Reshaping a nanobody interface against an archaeal Toprim protein

The site on this Toprim domain-containing protein from Candidatus Woesearchaeota posed a problem of mixed chemistry. Its largely helical surface set leucine, valine and isoleucine among acidic and basic side chains, so a binder had to cover nonpolar surface without stranding charges away from water or a partner.

Target sequence: MSKELEELEDWVSKLRDSEKLIIVEGKKDKIALEKLGIRNIRTLKNPLYKEVEEIAALCKEVVILTDLDKEGKQLYGKIKKDLAKNGVKVDNRFREFLFKNTKLRQIEGICTYLNKI

Starting nanobody sequence: QVQLQESGGGLVQAGGSLRLSCAASGNNFIMALMGWYRQAPGKERELVASITSGGTTLYADSVKGRFTISRDNAKNTVYLQMNSLKPEDTAVYYCAASRFGPPGLYWGDRLVYFYWGQGTQVTVSS

Co-folded model of the target and the binder:
Amino acid sequence: MSKELEELEDWVSKLRDSEKLIIVEGKKDKIALEKLGIRNIRTLKNPLYKEVEEIAALCKEVVILTDLDKEGKQLYGKIKKDLAKNGVKVDNRFREFLFKNTKLRQIEGICTYLNKI
Amino acid sequence: QVQLQESGGGLVQAGGSLRLSCAASGNNFIMALMGWYRQAPGKERELVASITSGGTTLYADSVKGRFTISRDNAKNTVYLQMNSLKPEDTAVYYCAASRFGPPGLYWGDRLVYFYWGQGTQVTVSS
């Protein structure tokens, strides 16, 4: 049994069970996570300042799963900063796990990734 | 290590019946979704039937009324009763399972099944 597969499966279960609002970049990312039974997924919309205000009106804690490449890291940093200004905490444990323990770079590819490891 | 083991395949005349079984082992959890796919020569692997741990089922149109999926959660085993078999049912049948579920509208997407058996041949002679 792959250790990586077991750990990523556990990550999926914990994310689903957290019931936290999950922010992704786009529709394909949302669909990929829904295929794993994950709910409470919101896609980012422009302009970001309005999106952050809307999120802040909905909840006080979120998970951010923008893509793990350079552009996605920059987007993550901006959204996290803006959410903090609006009193929204970011649970970064789920995103950090993906960086540390997987080679996944695009959230939309998670189901394919799980099938290959 | 999780393993899926199929049994019950074989050769049968058209109009006959077979019962496939698939047992999951090496897991300490109940599979949220178990099902059967088949692949005929030169064709893509296609969903035959799937069942949730709660007993909700999905069937391909081509097998409705002829095939029945069931499961025993205590044994982590799924069954496929195949009646009124046709030559078109000839294929390798694969057991498939997911720890996660339900995948919403995506039951038929093979990427939501993360565990696969090695397959069992079903041959229906005319």

All structures and outcomes here were computed, not measured, and real binding may differ. Each variant was made from the template, meaning the best design so far, and compared with it.

1. Changing Leu105 to Glu, in the binder's CDR3 loop, was predicted to improve binding. Neither side chain made a lasting contact with the target, although binder Phe114 gained packing against target Cys111. The contacts offered no direct explanation, but a carboxylate may have suited a position outside the interface better than a hydrocarbon. Glu105 entered the template.

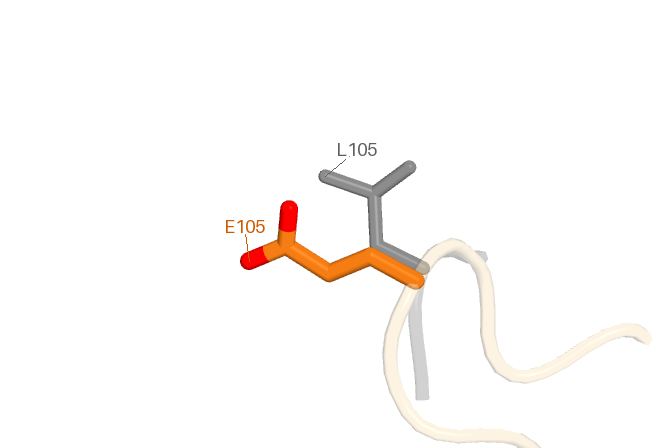
Binder Leu105 to Glu, with the old side chain gray and the new one orange; target residues, blue in close-ups, were too distant to draw here. The close-ups each come from a single predicted structure, whose polar contacts are dashed; the text goes by what most predictions agree on, which may be fewer bonds.

2. With Tyr113 changed to Ser and Tyr115 to Leu, both in CDR3, predicted binding was greatly reduced. Tyr115 had rested against target Glu9 and hydrogen-bonded to it, while Tyr113 only grazed target Asn115. The variant could not be placed reliably on the target. Leucine's lack of a hydroxyl for Glu9 was one possible cause.

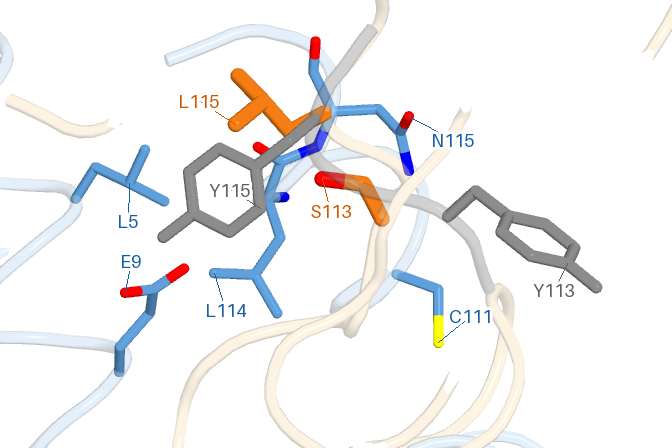
Binder Tyr113 to Ser and Tyr115 to Leu, overlaid on the template's pose near target Leu5, Glu9 and Asn115.

3. The CDR3 substitutions Tyr106 to Phe and Tyr113 to Arg underperformed badly in silico, leaving the binding mode uncertain. Tyr106 had lain against target Ile31 and Lys35, and Tyr113 had brushed target Asn115. One substitution removed a hydroxyl and the other exchanged a ring for a positive charge, and their effects could not be separated.

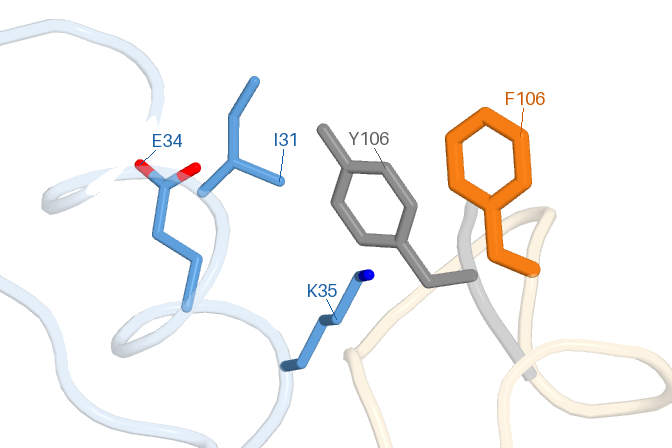
Binder Tyr106 to Phe beside target Ile31, Glu34 and Lys35.

4. On its own, Leu111 to Phe in CDR3 was predicted to impair binding. Leu111 had hydrogen-bonded through its backbone to target Asn115, and no dependable complex emerged with phenylalanine. Since both residues have the same backbone groups, the larger ring may have been hard to accommodate so close to the target.

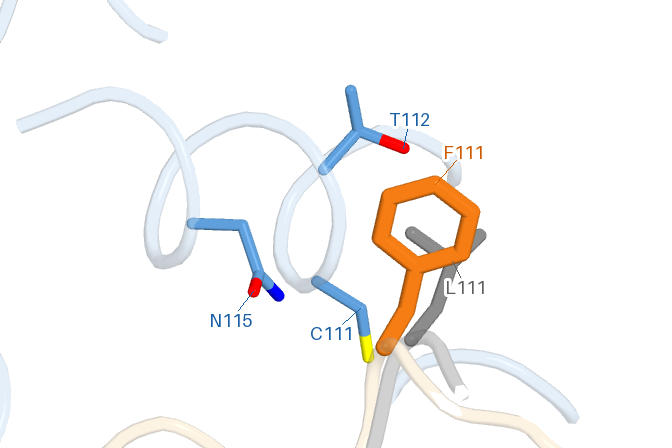
Binder Leu111 to Phe beside target Cys111, Thr112 and Asn115.

5. Combining Pro102 to Tyr with Leu111 to Arg in CDR3 was predicted to be very harmful. Both original residues had made backbone hydrogen bonds, Pro102 to target Arg39 and Leu111 to target Asn115. The variant's placement was unclear, but either bulkier side chain could have disturbed the loop shape that aligned those bonds.

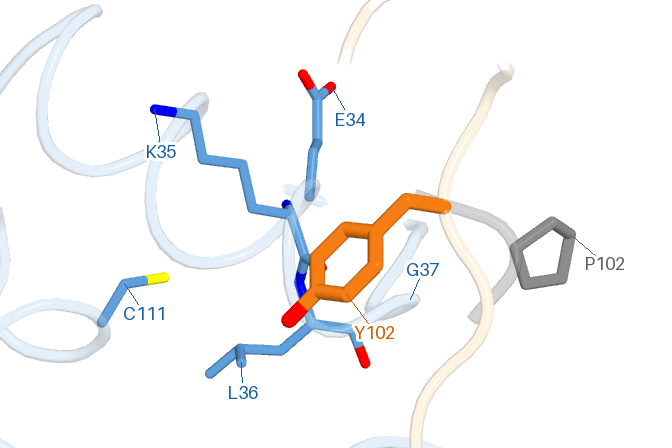
Binder Pro102 to Tyr, overlaid on the template's pose near target Glu34, Lys35 and Gly37.

6. Predicted binding fell sharply when CDR3 Phe114 became Tyr and Tyr115 became Pro. Phe114 had nestled against target Leu36, Cys111, Leu114 and Asn115, while Tyr115 hydrogen-bonded to target Glu9. No trustworthy arrangement was found for the variant. A hydroxyl in a largely nonpolar patch may have been costly, as may a proline that restricted the backbone and removed Glu9's partner.

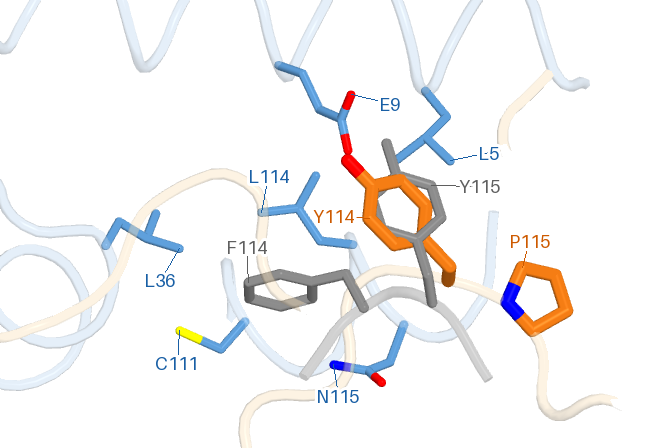
Binder Phe114 to Tyr and Tyr115 to Pro, overlaid on the template's pose near target Glu9, Leu36 and Leu114.

7. A variant carrying Arg99 to Glu and Phe100 to Asn in CDR3 heavily underperformed the template in silico. Arg99 had formed salt bridges with target Glu9 and Asp10, and Phe100 had pressed against target Glu9, Val12 and Leu36. The new contacts could not be determined. Repulsion between acids and the loss of a large nonpolar ring were both plausible causes.

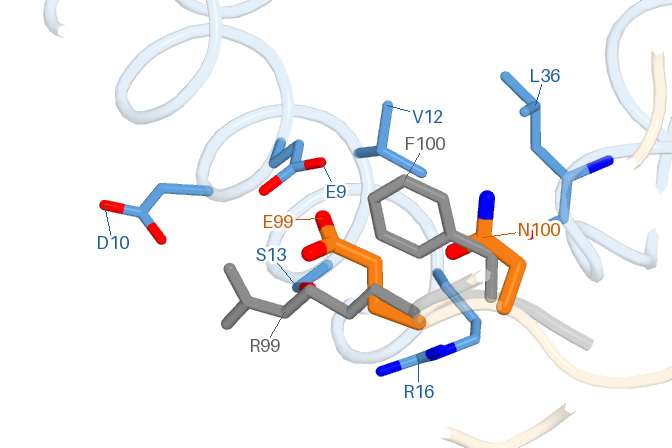
Binder Arg99 to Glu and Phe100 to Asn, overlaid on the template's pose near target Glu9, Asp10, Val12 and Leu36.

8. The single CDR3 substitution Phe114 to Leu outperformed the template in silico. Where the ring had touched target Leu36, Cys111, Leu114 and Asn115, the leucine met target Glu9 and Leu114, and binder Phe100 gained contact with target Ser13. A smaller side chain that remained nonpolar may have let the loop settle more comfortably, despite the contacts it gave up. The substitution was carried forward.

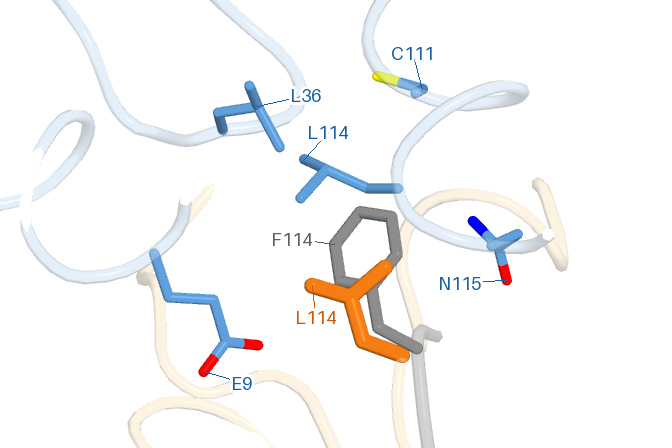
Binder Phe114 to Leu among target Glu9, Leu36, Cys111, Leu114 and Asn115.

9. Changing Phe100 to Val and Tyr106 to Gln in CDR3 was predicted to impair binding severely. Phe100 had covered target Glu9, Val12, Ser13 and Leu36, while Tyr106 lay across target Ile31, Glu34 and Lys35 and hydrogen-bonded to Glu34. The variant found no clear seat on the target, perhaps because too much packing surface went with the rings.

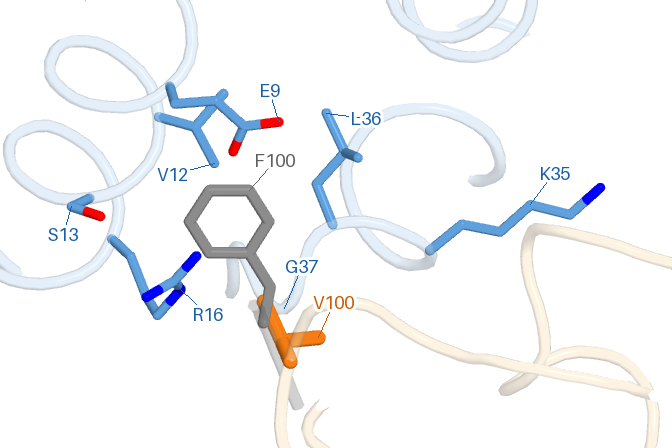
Binder Phe100 to Val near target Glu9, Val12, Ser13 and Leu36.

10. Phe29 to Tyr in CDR1, together with Tyr113 to Glu in CDR3, greatly reduced predicted binding and left the complex poorly defined. Phe29 had only skimmed target Glu9, as Tyr113 had target Asn115, so the contacts did not explain the loss. Tyr113 might have supported the loop's shape, but it was never changed alone.

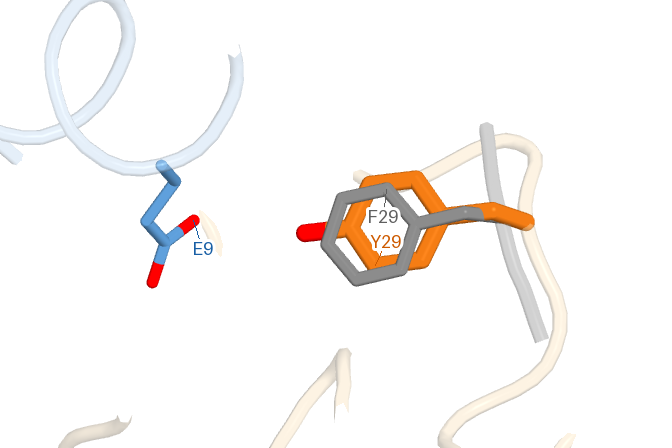
Binder Phe29 to Tyr, overlaid on the template's pose near target Glu9.

11. With Pro102 changed to Val and Gly104 to Pro in CDR3, predicted binding was improved. Val102 leaned on target Lys35 as the proline had in this template, and position 104 had no stable contact before or after. Binder Val2 gained packing with target Met1, while binder Arg99 lost its packing with target Glu9. Replacing a flexible glycine may have steadied the loop, though neither substitution was isolated. Both joined the template.

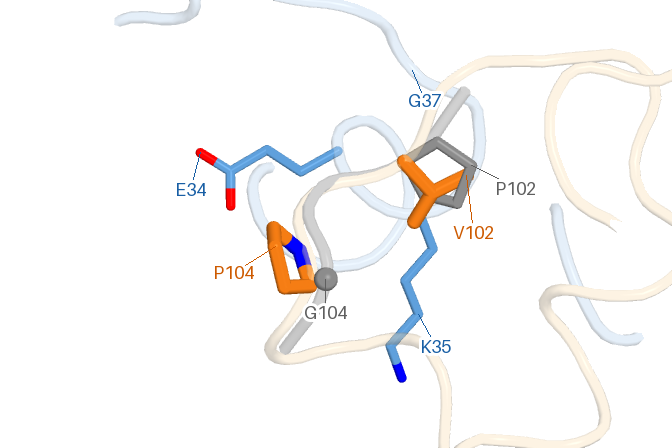
Binder Pro102 to Val and Gly104 to Pro near target Glu34, Lys35 and Gly37.

12. The pairing of Ile30 to Thr in CDR1 and Gly101 to Gln in CDR3 was predicted to be helpful. Neither residue at position 30 engaged the target consistently. Gly101 had lightly touched target Arg16 and Gly37, and glutamine added only a faint contact with Leu36. Binder Pro103 now rested on target Glu34 and Lys35, while Val102 left Lys35 and Phe100 left target Ser13. This suggested a subtle repositioning of the loop, and both substitutions were kept.

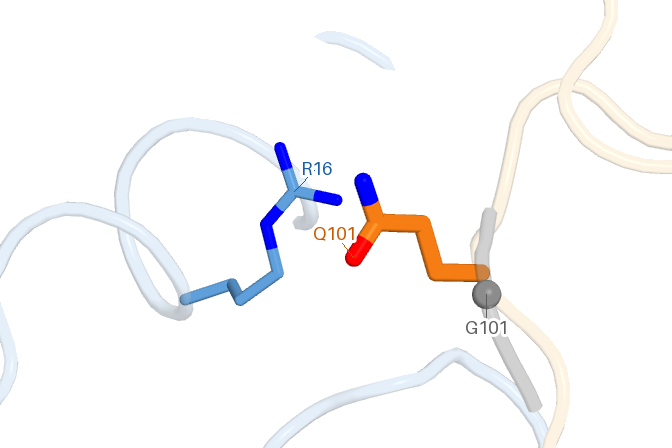
Binder Gly101 to Gln beside target Arg16.

13. Changing the binder's Leu111 to Arg and Leu114 to Tyr was predicted to be highly harmful. Leu111 had held target Asn115 through packing and a backbone hydrogen bond, and binder Leu114 had touched target Glu9 and Leu114. The variant's position was unresolved. Both replacements were larger and more polar, which may have suited this stretch of CDR3 poorly.

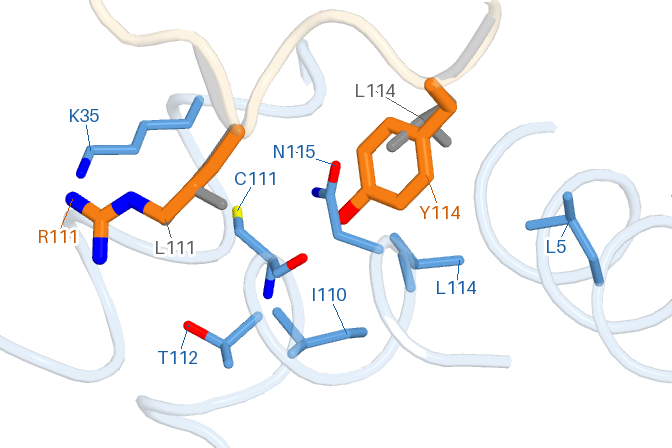
Binder Leu111 to Arg and Leu114 to Tyr, overlaid on the template's pose near target Cys111, Leu114 and Asn115.

14. Phe100 to Lys with Tyr115 to Val, both in CDR3, underperformed by a wide margin in silico. Phe100 had sat against target Glu9, Val12, Leu36 and Leu114, while Tyr115 touched target Met1 and hydrogen-bonded to Glu9. No reliable complex was obtained. Lysine would have brought a charge to nonpolar residues, and valine could not replace the tyrosine's hydrogen bond, so either might have contributed.

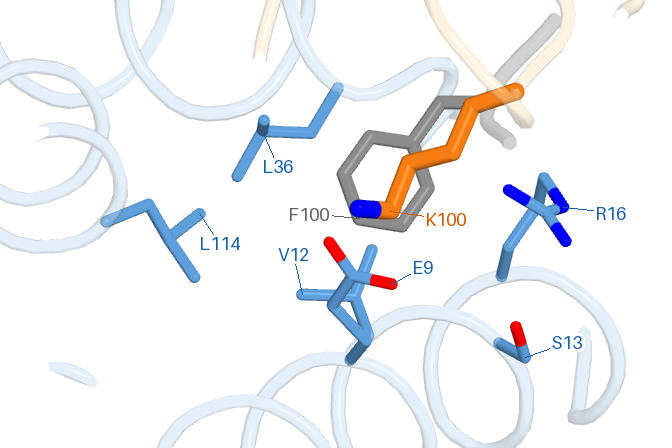
Binder Phe100 to Lys near target Glu9, Val12, Leu36 and Leu114.

15. Phe100 to Tyr alone, which added just a hydroxyl to CDR3, was predicted to impair binding strongly. The ring still met target Val12 and Leu36 but traded packing on target Glu9 and Leu114 for Ser13 and Arg16, and it hydrogen-bonded to Ser13 and the Glu9 backbone. Binder Arg99 lost its salt bridge to target Asp10, and Pro103 left target Glu34 and Lys35, although Val102 regained Lys35. Accommodating the hydroxyl apparently shifted the loop, costing more than the new hydrogen bonds repaid.

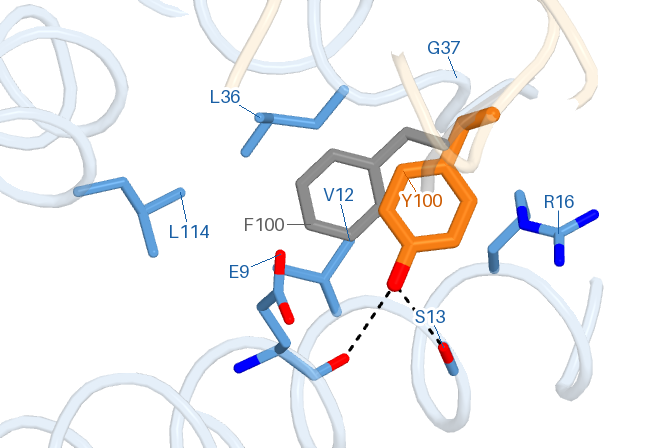
Binder Phe100 to Tyr among target Glu9, Val12, Ser13, Arg16 and Leu36.

16. Predicted binding dropped steeply with Asp109 to Phe and Leu111 to Ile in CDR3. Asp109 had formed a salt bridge with target Lys35, and Leu111 had packed and hydrogen-bonded with target Asn115. The new geometry was uncertain. Losing the charge pair was a plausible cause, but isoleucine's branching next to the backbone could also have mattered.

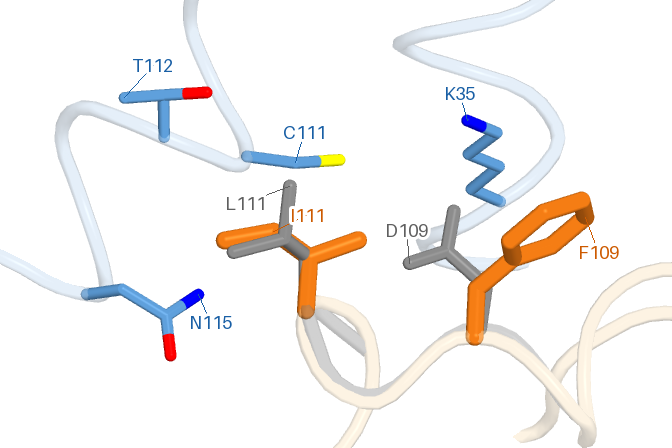
Binder Asp109 to Phe and Leu111 to Ile, overlaid on the template's pose near target Lys35 and Asn115.

17. Together, the CDR3 substitutions Arg99 to Trp and Leu111 to Lys were predicted to be very harmful. In this template Arg99 lay along target Glu9 and paired with Asp10, while Leu111 engaged target Asn115. The variant could not be positioned with confidence. Tryptophan offered the acids no countercharge, though its effect could not be separated from that of the lysine.

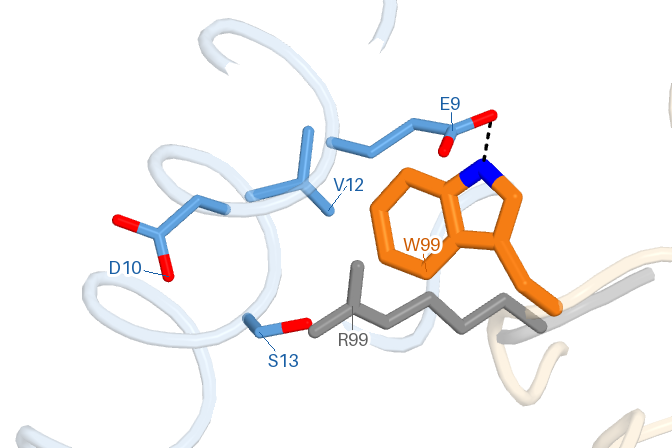
Binder Arg99 to Trp near target Glu9, Asp10, Val12 and Ser13.

18. Changing only Tyr106 to Arg in CDR3 greatly reduced predicted binding. The ring had spread over target Ile31, Glu34 and Lys35, and with arginine no convincing binding mode remained. Although arginine might have paired with Glu34, it probably covered Ile31 less well and brought a like charge close to Lys35.

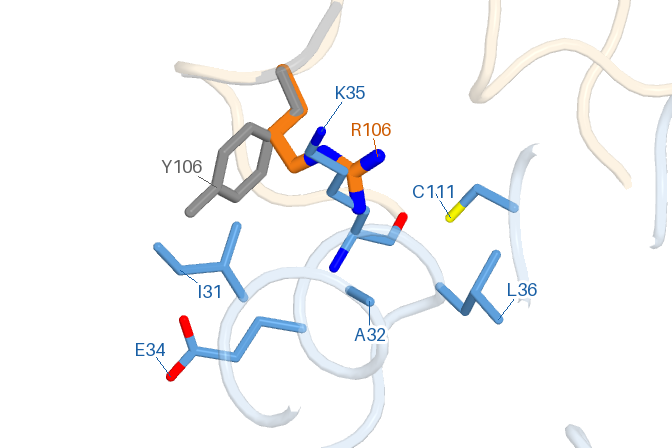
Binder Tyr106 to Arg, overlaid on the template's pose near target Ile31, Glu34 and Lys35.

The best design was variant 12, which far outperformed the starting nanobody in silico and had a confidently predicted interface. It carried Ile30 to Thr, Gly101 to Gln, Pro102 to Val, Gly104 to Pro, Leu105 to Glu and Phe114 to Leu.

Final sequence: QVQLQESGGGLVQAGGSLRLSCAASGNNFTMALMGWYRQAPGKERELVASITSGGTTLYADSVKGRFTISRDNAKNTVYLQMNSLKPEDTAVYYCAASRFQVPPEYWGDRLVYLYWGQGTQVTVSS

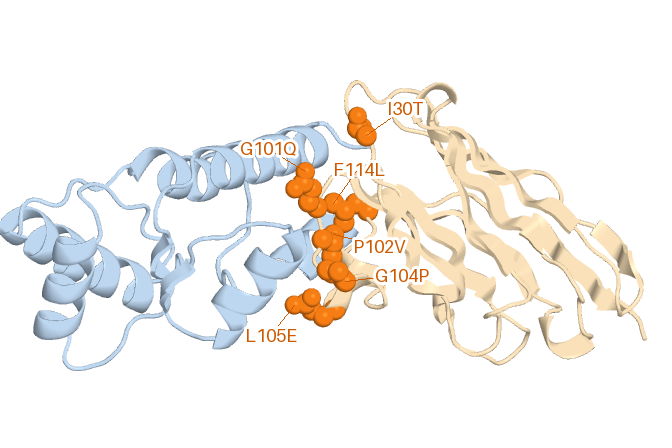
The whole final complex, with the target pale blue, the binder pale orange and the side chains that differ from the start as orange spheres.

The predictions favored a CDR3 that combined closely fitted nonpolar side chains with partners for the target's charges. Single substitutions gave the clearest evidence. Binder position 100 was best served by phenylalanine against target Val12 and Leu36, and position 106 by tyrosine over target Ile31 and Lys35. Leucine was preferred to phenylalanine both at binder position 111, beside target Asn115, and at 114, against target Leu114. The modelled interface also used a positive Arg99 for target Asp10, a negative Asp109 for target Lys35 and a hydrogen-bonding Tyr115 for target Glu9, although these were only ever changed alongside another residue.

Apart from the smaller side chain at 114, predicted gains came from variants that altered positions with little direct contact, mostly within binder residues 101 to 105. The predictions argued against even one added hydroxyl at position 100, a ring at 111 or arginine at 106. Less directly, they also disfavored removing the charge partners or replacing binder Tyr113, however slight its contact appeared.